# An antibody against an SCP-2 protein, one substitution at a time

One aspartate stood out on the target, an SCP-2 sterol transfer family protein from Actinomycetes: it met a single antibody arginine through both a salt bridge and a backbone hydrogen bond. It lay on a helix, in a site that also took in loops and a short strand.

Target sequence: MGVFKDEDEVYRYLGKIFQVSLADPELGPKLRKVGSVLKLNQTDPESTIVIDFGEGVVQLGREGGTPVTRPIDAELEMLADTAHRFWLGKVNVALAMARGQIKTKGKVSAVMKVVPITKPLFGTYEDILREAGRADLVDAVN

Starting antibody Fv: VH: QVQLQESGPGLVKPSQTLSLTCSFSGFSLSSRVIMVGWIRQPSGKGLEWLAYINYKDTKYYNPSLKSRLTISKDTSKNQVSLKITSVTAADTAVYFCARAFLGFLNYWGQGTLVTVSS VL: DIQMTQSTSSLSASVGDRVTITCRASQRIGTLLAWYQQKPGKAVKLLIYYISSLQSGVPSRFSGSGSGTDYTLTISSLQQEDFATYFCQQGYNATVTFGQGTKLEIK

Predicted starting complex, target first:
């Protein structure tokens, strides 16, 4: 059983960190310059997040919001728990790919350009969880 | 729960410095996703953002007013202060303190009126 | 700087009406758009953030949409308590700008 109860929790936290990253005064410009378009398919629960870093668009797999219209550079598949652990700083992406925990289709370079920029956000993701009263999600992966 | 309350002088003479303090409770300015800031509204007019300050003492100012604005914090007292130098009648407004969460102002104070008059 | 334009300064409607309020950004701002409600004598209230995400405690009759540079706030069935001024706000960069406001008057 994963740490997220349903698709809505995935979007509430995993979707939110991408929106926060784009709004960040220091990191947002770096992400927009890289400009990758990534499709993230999580399982357990099933969920989809599409990010156009160049246009500053985050599309959640539910209706509503702004759709991503540019071509996908890379598509990733992983457990929602793996994505969660990544944002807590617990996942080495290269190792997770080698172990099959993250499956990538398309331009791996489009993913790897984004990964180093995300490191300052690990503390931010934790703060989002604690401010939402969800410190249990931080503790669940120790 | 989250609360913010503004305090200020009520009346300030032209050319003087306007000083405002925001006292807040229910959160601390220690989180990366929180900023505290100031917004003003002249009578019958729209909202004008003035400044934000974050947990690392990074300060963001409205570019059109930047030369006259100073924002500061006292983390131990849960207070954020704003100074506006060389005030004129155009600075007469209701001044709001607000908490920004993830870039958007999710809690606002009730506002305090400041009048600039001789 | 990014300018936010609300071309309609005042709008009259009746209880039960569907109301739309529009906002235009001077450049693309992606999903970084919020809507606020201001009532006389009350604190300003965040309604919607990231275009369409409803703030906790906001009634479901409020919704938001938009893309490119054009954004809308919709009230699906206007209630008497919805008499207020509504502001859009961009959160795209380190500076913050609001639209001029749209005052909603109930006939």
């Amino acid at each position: 059983m994963g740490v997220f109860k349903d698709e809505d929790e995935v979007y509430r936290y995993l979707g939110k960190i991408f929106q926060v990253s784009l709004a960040d005064p220091e990191l947002g410009p770096k992400l927009r310059k890289v400009g990758s378009v990534l499709k993230l398919n999580q399982t357990d629960p099933e969920s989809t997040i599409v990010i156009d870093f160049g246009e500053g668009v985050v599309q959640l797999g539910r209706e509503g919001g702004t759709p991503v219209t540019r071509p996908i550079d890379a598509e990733l598949e992983m457990l929602a728990d793996t994505a969660h652990r990544f944002w807590l700083g617990k996942v080495n992406v290269a190792l997770a790919m080698a172990r099959g925990q993250i499956k990538t289709k398309g331009k791996v370079s489009a993913v790897m350009k984004v990964v180093p920029i995300t490191k300052p956000l690990f503390g931010t993701y934790e703060d989002i969880l604690r401010e939402a009263g969800r410190a249990d999600l931080v503790d669940a992966v120790n | 729960q989250v609360q913010l309350q503004e305090s200020g002088p009520g009346l300030v003479k032209p050319s003087q410095t306007l000083s405002l303090t925001c006292s807040f409770s229910g959160f601390s300015l220690s989180s990366r996703v929180i900023m505290v800031g100031w917004i003003r509204q002249p009578s019958g007019k729209g909202l004008e953002w003035l400044a934000y300050i974050n947990y690392k003492d990074t300060k963001y100012y409205n570019p059109s007013l930047k030369s006259r604005l100073t924002i500061s914090k006292d983390t131990s007292k849960n207070q954020v202060s704003l100074k506006i130098t060389s005030v004129t009648a155009a600075d007469t407004a209701v001044y709001f303190c607000a908490r920004a969460f993830l870039g958007f102002l999710n809690y606002w104070g009730q506002g305090t009126l400041v009048t600039v008059s001789s | 700087d990014i300018q936010m334009t609300q071309s309609t300064s005042s709008l009259s409607a009746s209880v039960g009406d569907r109301v739309t309020i529009t906002c235009r950004a001077s450049q693309r701002i992606g999903t970084l758009l919020a809507w606020y409600q201001q009532k006389p004598g009350k604190a300003v209230k965040l309604l919607i953030y990231y275009i369409s995400s409803l703030q906790s405690g906001v009634p479901s009759r409020f919704s938001g949409s938009g893309s490119g540079t054009d954004y809308t706030l919709t009230i699906s069935s206007l209630q008497q308590e919805d008499f207020a001024t509504y502001f859009c706000q961009q959160g795209y960069n380190a500076t913050v700008t609001f639209g001029q406001g749209t005052k909603l008057e109930i006939k």

The structures and binding effects described here came from prediction, and none was measured. Antibody residues are labelled heavy or light and numbered sequentially along each chain.

## Trial 1: heavy R32T

The heavy R32T variant's predicted engagement with the target remained steady. In CDR-H1, arginine had rested against target G123 and T124 and formed a salt bridge with that aspartate, D127. Threonine kept the backbone hydrogen bond to D127 and added side-chain bonds to T124 and D127, perhaps compensating for the lost charge. The starting design remained the running best.

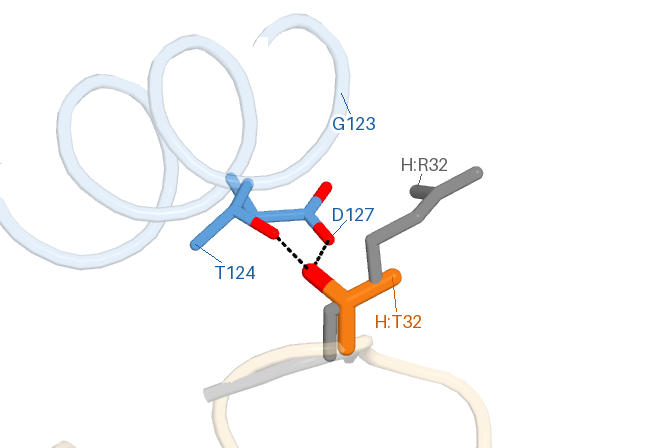
Heavy R32T, with the old side chain gray, the new one orange, and target G123, T124 and D127 blue. In every panel, a dashed line is a polar contact in that particular model; the text goes by what most predictions agree on, which may be fewer bonds.

## Trial 2: light T31W

Light T31W was expected to weaken binding sharply. This CDR-L1 threonine had bonded backbone to backbone with target G56 and leaned on V57. The variant could not be placed reliably, so its contacts were unknown, but tryptophan was plausibly too bulky to sit against the strand.

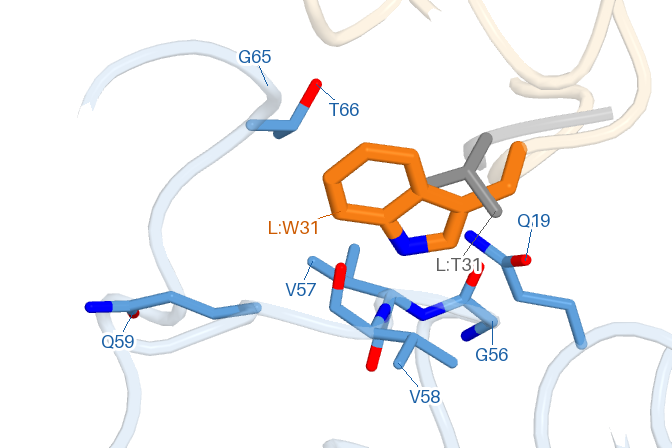
Light T31W laid onto the earlier design's pose, near target Q19, G56, V57 and V58.

## Trial 3: heavy Y60W

Put simply, heavy Y60W left the modelled antibody sticking about as before. The CDR-H2 tyrosine had covered target P25. Tryptophan also reached E26, and heavy M35 joined in against P25, but the broader contact brought no evident benefit and was not kept.

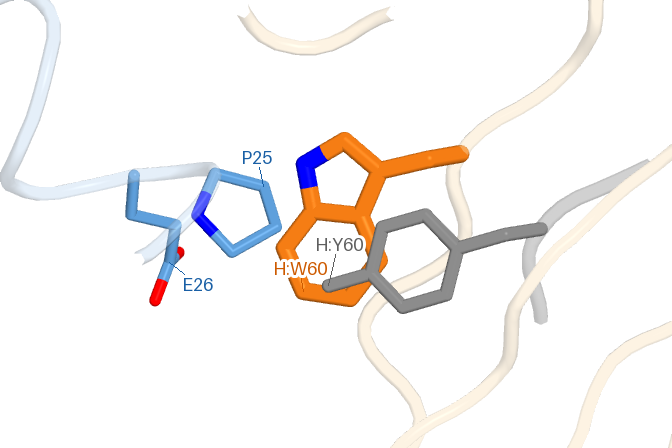
Heavy Y60W beside target P25 and E26.

## Trial 4: light Y92F

The short version for light Y92F: better predicted binding, and a new running best. Both aromatic rings at this CDR-L3 position lay against target R32, so the contacts did not explain why removing the hydroxyl helped.

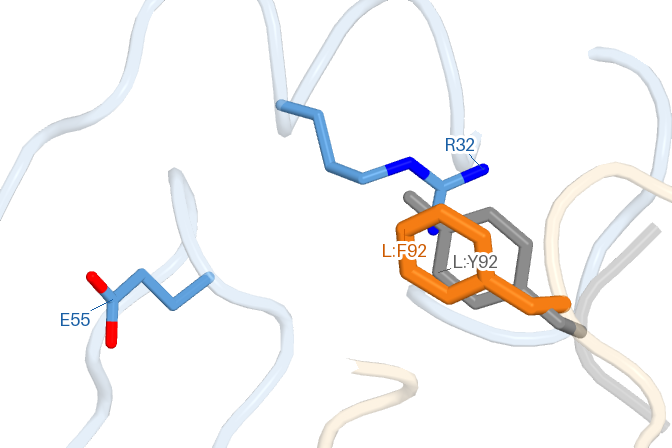
Light Y92F with target R32 and E55.

## Trial 5: heavy F101Y

With heavy F101Y, computed binding held steady. Either ring at this CDR-H3 position rested on target E131, and the added hydroxyl found no hydrogen-bond partner on the target. Phenylalanine stayed.

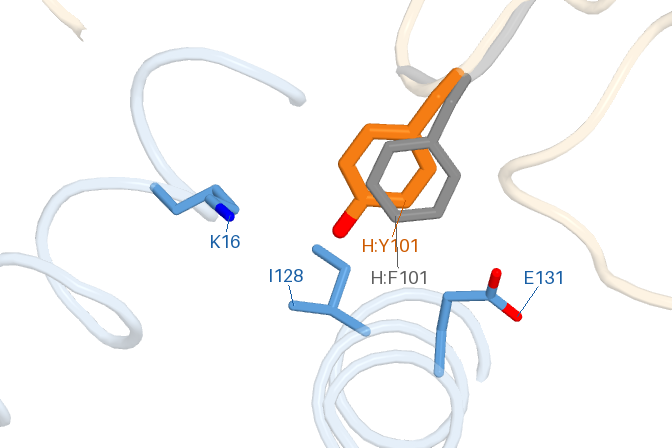
Heavy F101Y near target K16, I128 and E131.

## Trial 6: heavy F104Y

With heavy F104Y, the antibody was predicted to bind far more avidly, and the variant became the running best. This CDR-H3 phenylalanine had made no consistent target contact, whereas tyrosine hydrogen-bonded to target K16.

Its neighbours rearranged too. Heavy R99 gained a salt bridge with target E131, heavy F101 moved from E131 to K16, and heavy L102 let go of K16 and I128. The benefit may have come from this wider reorganization as well as the hydroxyl's own bond.

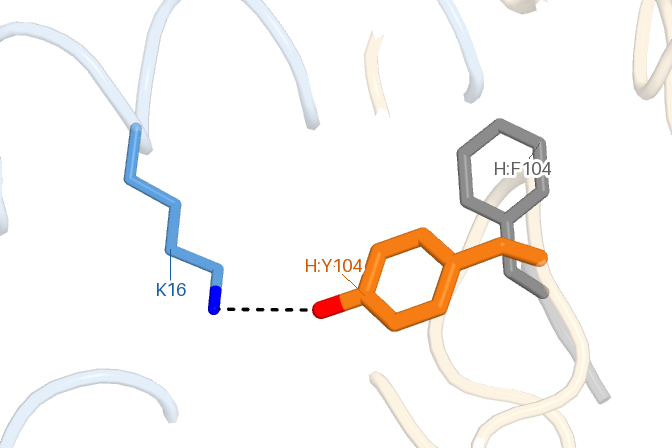
Heavy F104Y beside target K16.

## Trial 7: heavy R32P

The heavy R32P variant's engagement faded badly in the prediction. Arginine had lain across target G123, T124 and D127, while proline yielded no trustworthy binding arrangement. Proline lacks both a backbone NH and a polar side chain, so it probably could not hold D127 as arginine and threonine had.

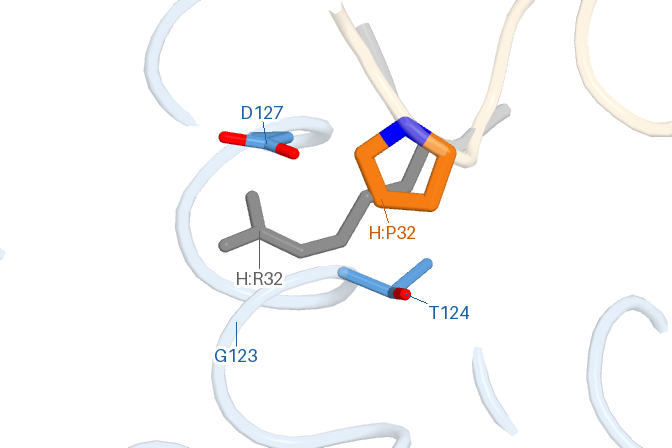
Heavy R32P with target G123, T124 and D127.

## Trial 8: light G30Q

Light G30Q was expected to weaken binding greatly. This CDR-L1 glycine had only grazed target E55, G56 and V57. Glutamine bonded to the G56 backbone, but the antibody shifted, and light T31 lost both its backbone bond to G56 and its contact with V57. The added side chain seemed to displace its neighbour from the strand.

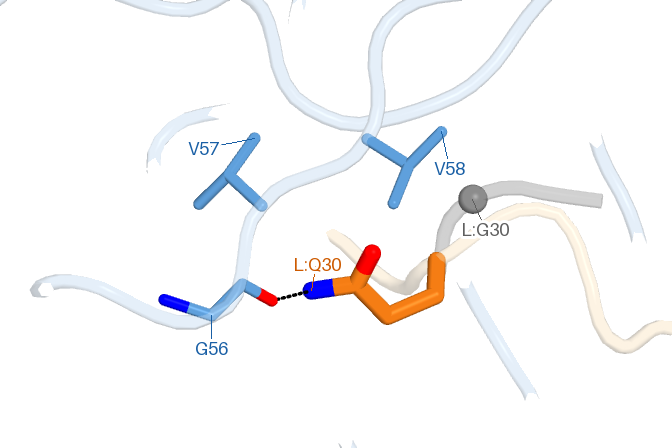
Light G30Q near target G56, V57 and V58, with the old binder laid onto the new pose.

## Trial 9: light N93Y

Put simply, light N93Y made the modelled antibody stick much less tightly. The CDR-L3 asparagine had hydrogen-bonded to target R32, and tyrosine instead settled against A23 and P25. Meanwhile, light T31 lost its hold on target G56 and V57, and heavy Y104 its bond to K16. The new nonpolar contacts apparently could not repay those losses.

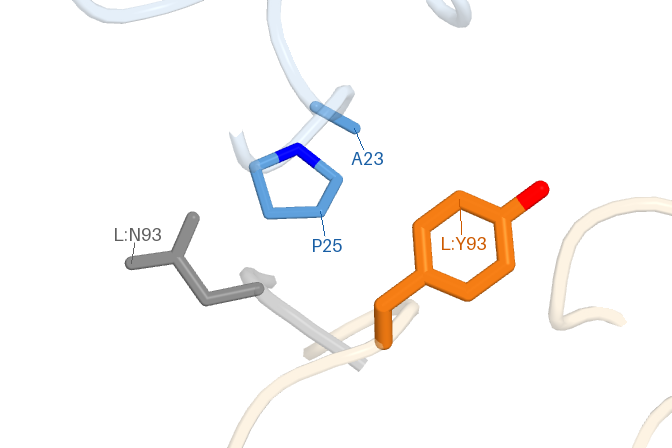
Light N93Y near target A23 and P25, with the old binder laid onto the new pose.

## Trial 10: light G30R

The short version for light G30R: far worse predicted binding. Where glycine had skimmed the surface, arginine bonded to the target E55 backbone but pressed against target R32, bringing two positive charges together. The antibody shifted, light T31 again left G56 and V57, and heavy Y104 lost its bond to K16. Repulsion probably compounded the disruption at the strand.

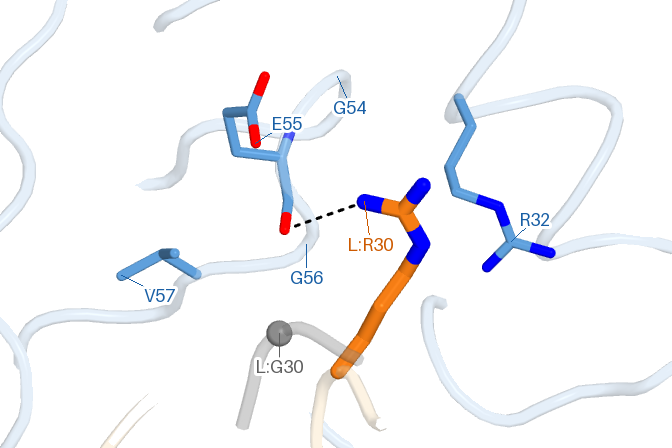
Light G30R with target R32, E55, G56 and V57.

## Trial 11: light G30N

With light G30N, computed binding weakened severely. Asparagine merely brushed target R32, E55 and G56, yet light T31 lost its backbone bond to G56, and heavy Y60 left target P25. All three replacements for glycine broke that same bond, suggesting that the loop needed glycine's small size or backbone freedom.

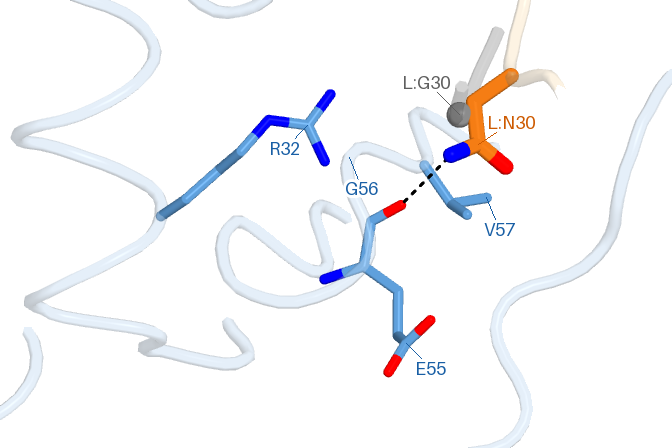
Light G30N beside target R32, E55, G56 and V57.

## Trial 12: heavy R32F

With heavy R32F, the antibody was predicted to bind far less avidly, and no dependable structure of the complex emerged. Phenylalanine retains a backbone NH, but its ring could replace neither arginine's salt bridge to target D127 nor threonine's side-chain hydrogen bonds. Polarity therefore seemed to matter here, though ring shape may also have contributed.

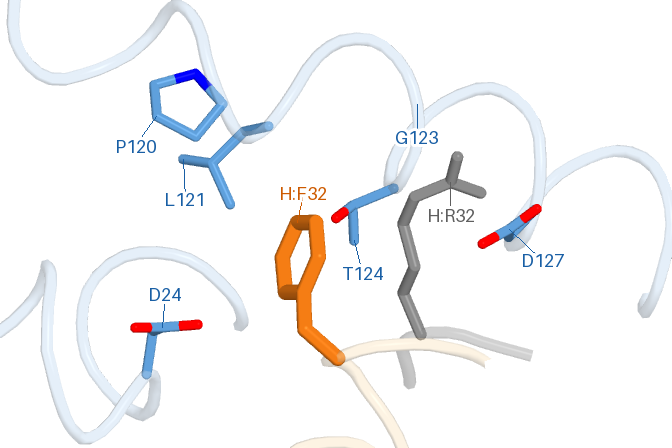
Heavy R32F near target P120, G123, T124 and D127.

## Trial 13: heavy L102G

The heavy L102G variant's predicted engagement intensified, making it the running best. Leucine and glycine alike made only glancing contact from CDR-H3 with target V20 and A23. The gains lay elsewhere: heavy V33 met target V20, heavy F101 met E131, and light L32 met L22.

Removing the side chain may have let these neighbours settle closer. The improvement came despite the loss of hydrogen bonds from heavy Y104 to target K16 and from light N93 to target R32, so neither looked indispensable. Light A94 also left target P25.

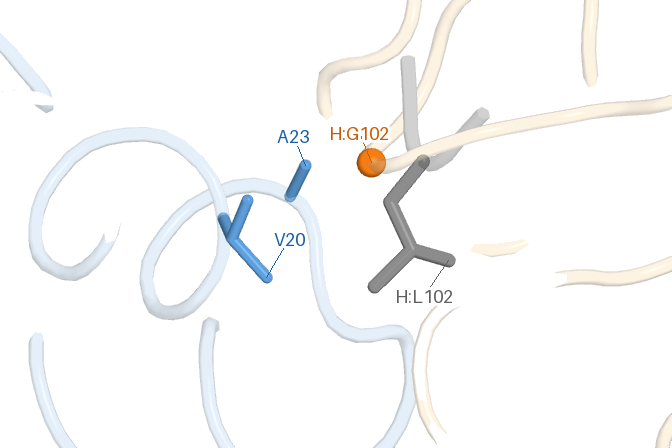
Heavy L102G with target V20 and A23.

## Trial 14: heavy F101E

Heavy F101E was expected to leave binding as it was. Phenylalanine had spanned target K16, I128 and E131, whereas glutamate kept only K16, adding a salt bridge to it. Among other changes, heavy S31 and Y104 gained hydrogen bonds to target E131 and K16, respectively. Polar gains seemed to balance lost packing, and the running best stood.

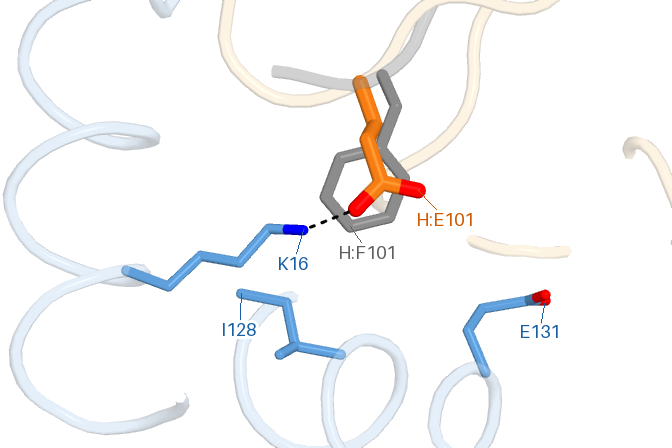
Heavy F101E beside target K16, I128 and E131.

## Trial 15: heavy I34V

Put simply, heavy I34V left the modelled antibody sticking much as before. Shortening this CDR-H1 side chain removed its steady contact with target E131, which presumably had contributed little. Isoleucine was retained.

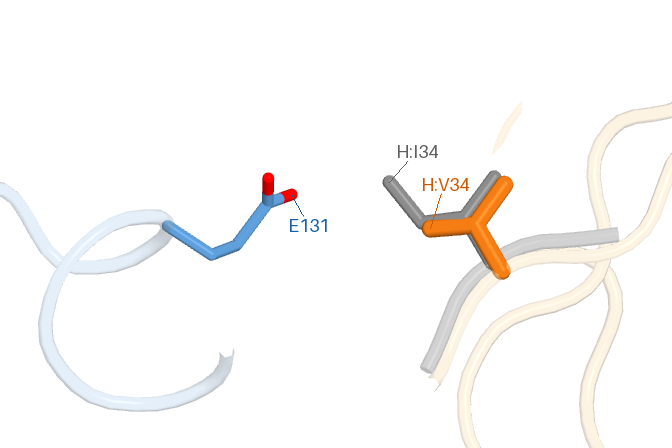
Heavy I34V near target E131.

## Trial 16: light R28M

The short version for light R28M: no predicted change. This CDR-L1 arginine had formed a salt bridge with target E55 in the starting design, but scarcely reached it in the running best. Methionine was similarly peripheral, which may explain why the charge was dispensable. The substitution was not carried forward.

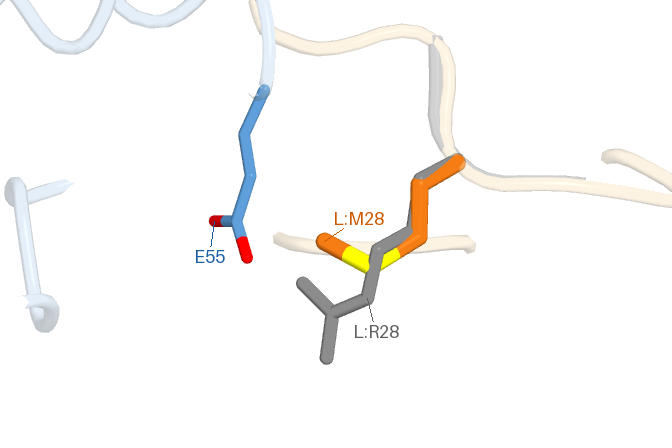
Light R28M with target E55.

## Trial 17: light F92Y

With light F92Y, computed binding held steady, so phenylalanine stayed. Both residues lay against target R32 and made a backbone hydrogen bond to it. This reversal of trial 4 suggested that phenylalanine's earlier advantage depended on the surrounding interface.

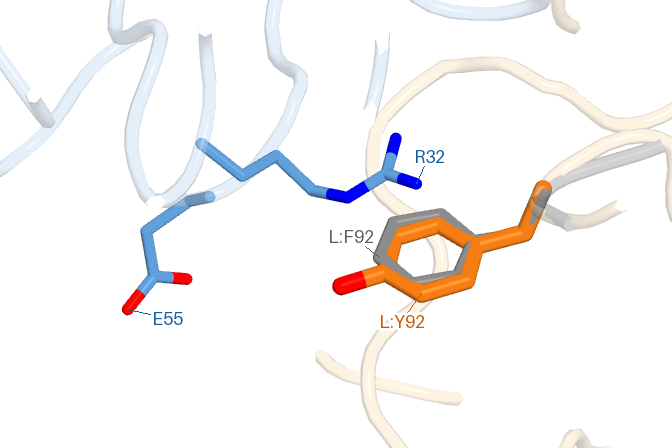
Light F92Y beside target R32 and E55.

## The overall best design

The best design carried light Y92F + heavy F104Y + heavy L102G. It was predicted to bind far better than the start, with a confidently modelled interface.

Final sequence: VH: QVQLQESGPGLVKPSQTLSLTCSFSGFSLSSRVIMVGWIRQPSGKGLEWLAYINYKDTKYYNPSLKSRLTISKDTSKNQVSLKITSVTAADTAVYFCARAFGGYLNYWGQGTLVTVSS VL: DIQMTQSTSSLSASVGDRVTITCRASQRIGTLLAWYQQKPGKAVKLLIYYISSLQSGVPSRFSGSGSGTDYTLTISSLQQEDFATYFCQQGFNATVTFGQGTKLEIK

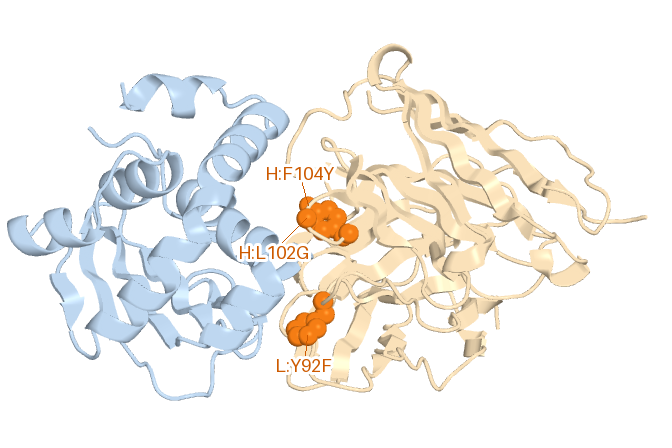
The final complex, with the target pale blue, the antibody pale orange, and the side chains that differ from the start as orange spheres.

## What this target wants from a binder

Along the target's strand, the predictions favored a compact CDR-L1, with glycine at light 30 and threonine at light 31 bonded to the target G56 backbone. Every variant seen to lose that bond fared far worse, whatever it gained.

On the helices, they favored a polar side chain, arginine or threonine, at heavy 32 facing target D127. CDR-H3 did best with tyrosine at heavy 104 and glycine at heavy 102, in an arrangement where heavy R99 paired with target E131 and heavy V33 covered V20, T124 and I128. Heavy 101 accepted an aromatic ring or glutamate. Either aromatic tried served at heavy 60, against target P25, and at light 92, against target R32, where phenylalanine matched or beat tyrosine.

The predictions argued against adding a side chain at light 30, placing tryptophan at light 31 or tyrosine at light 93, and offering target D127 a proline or phenylalanine at heavy 32.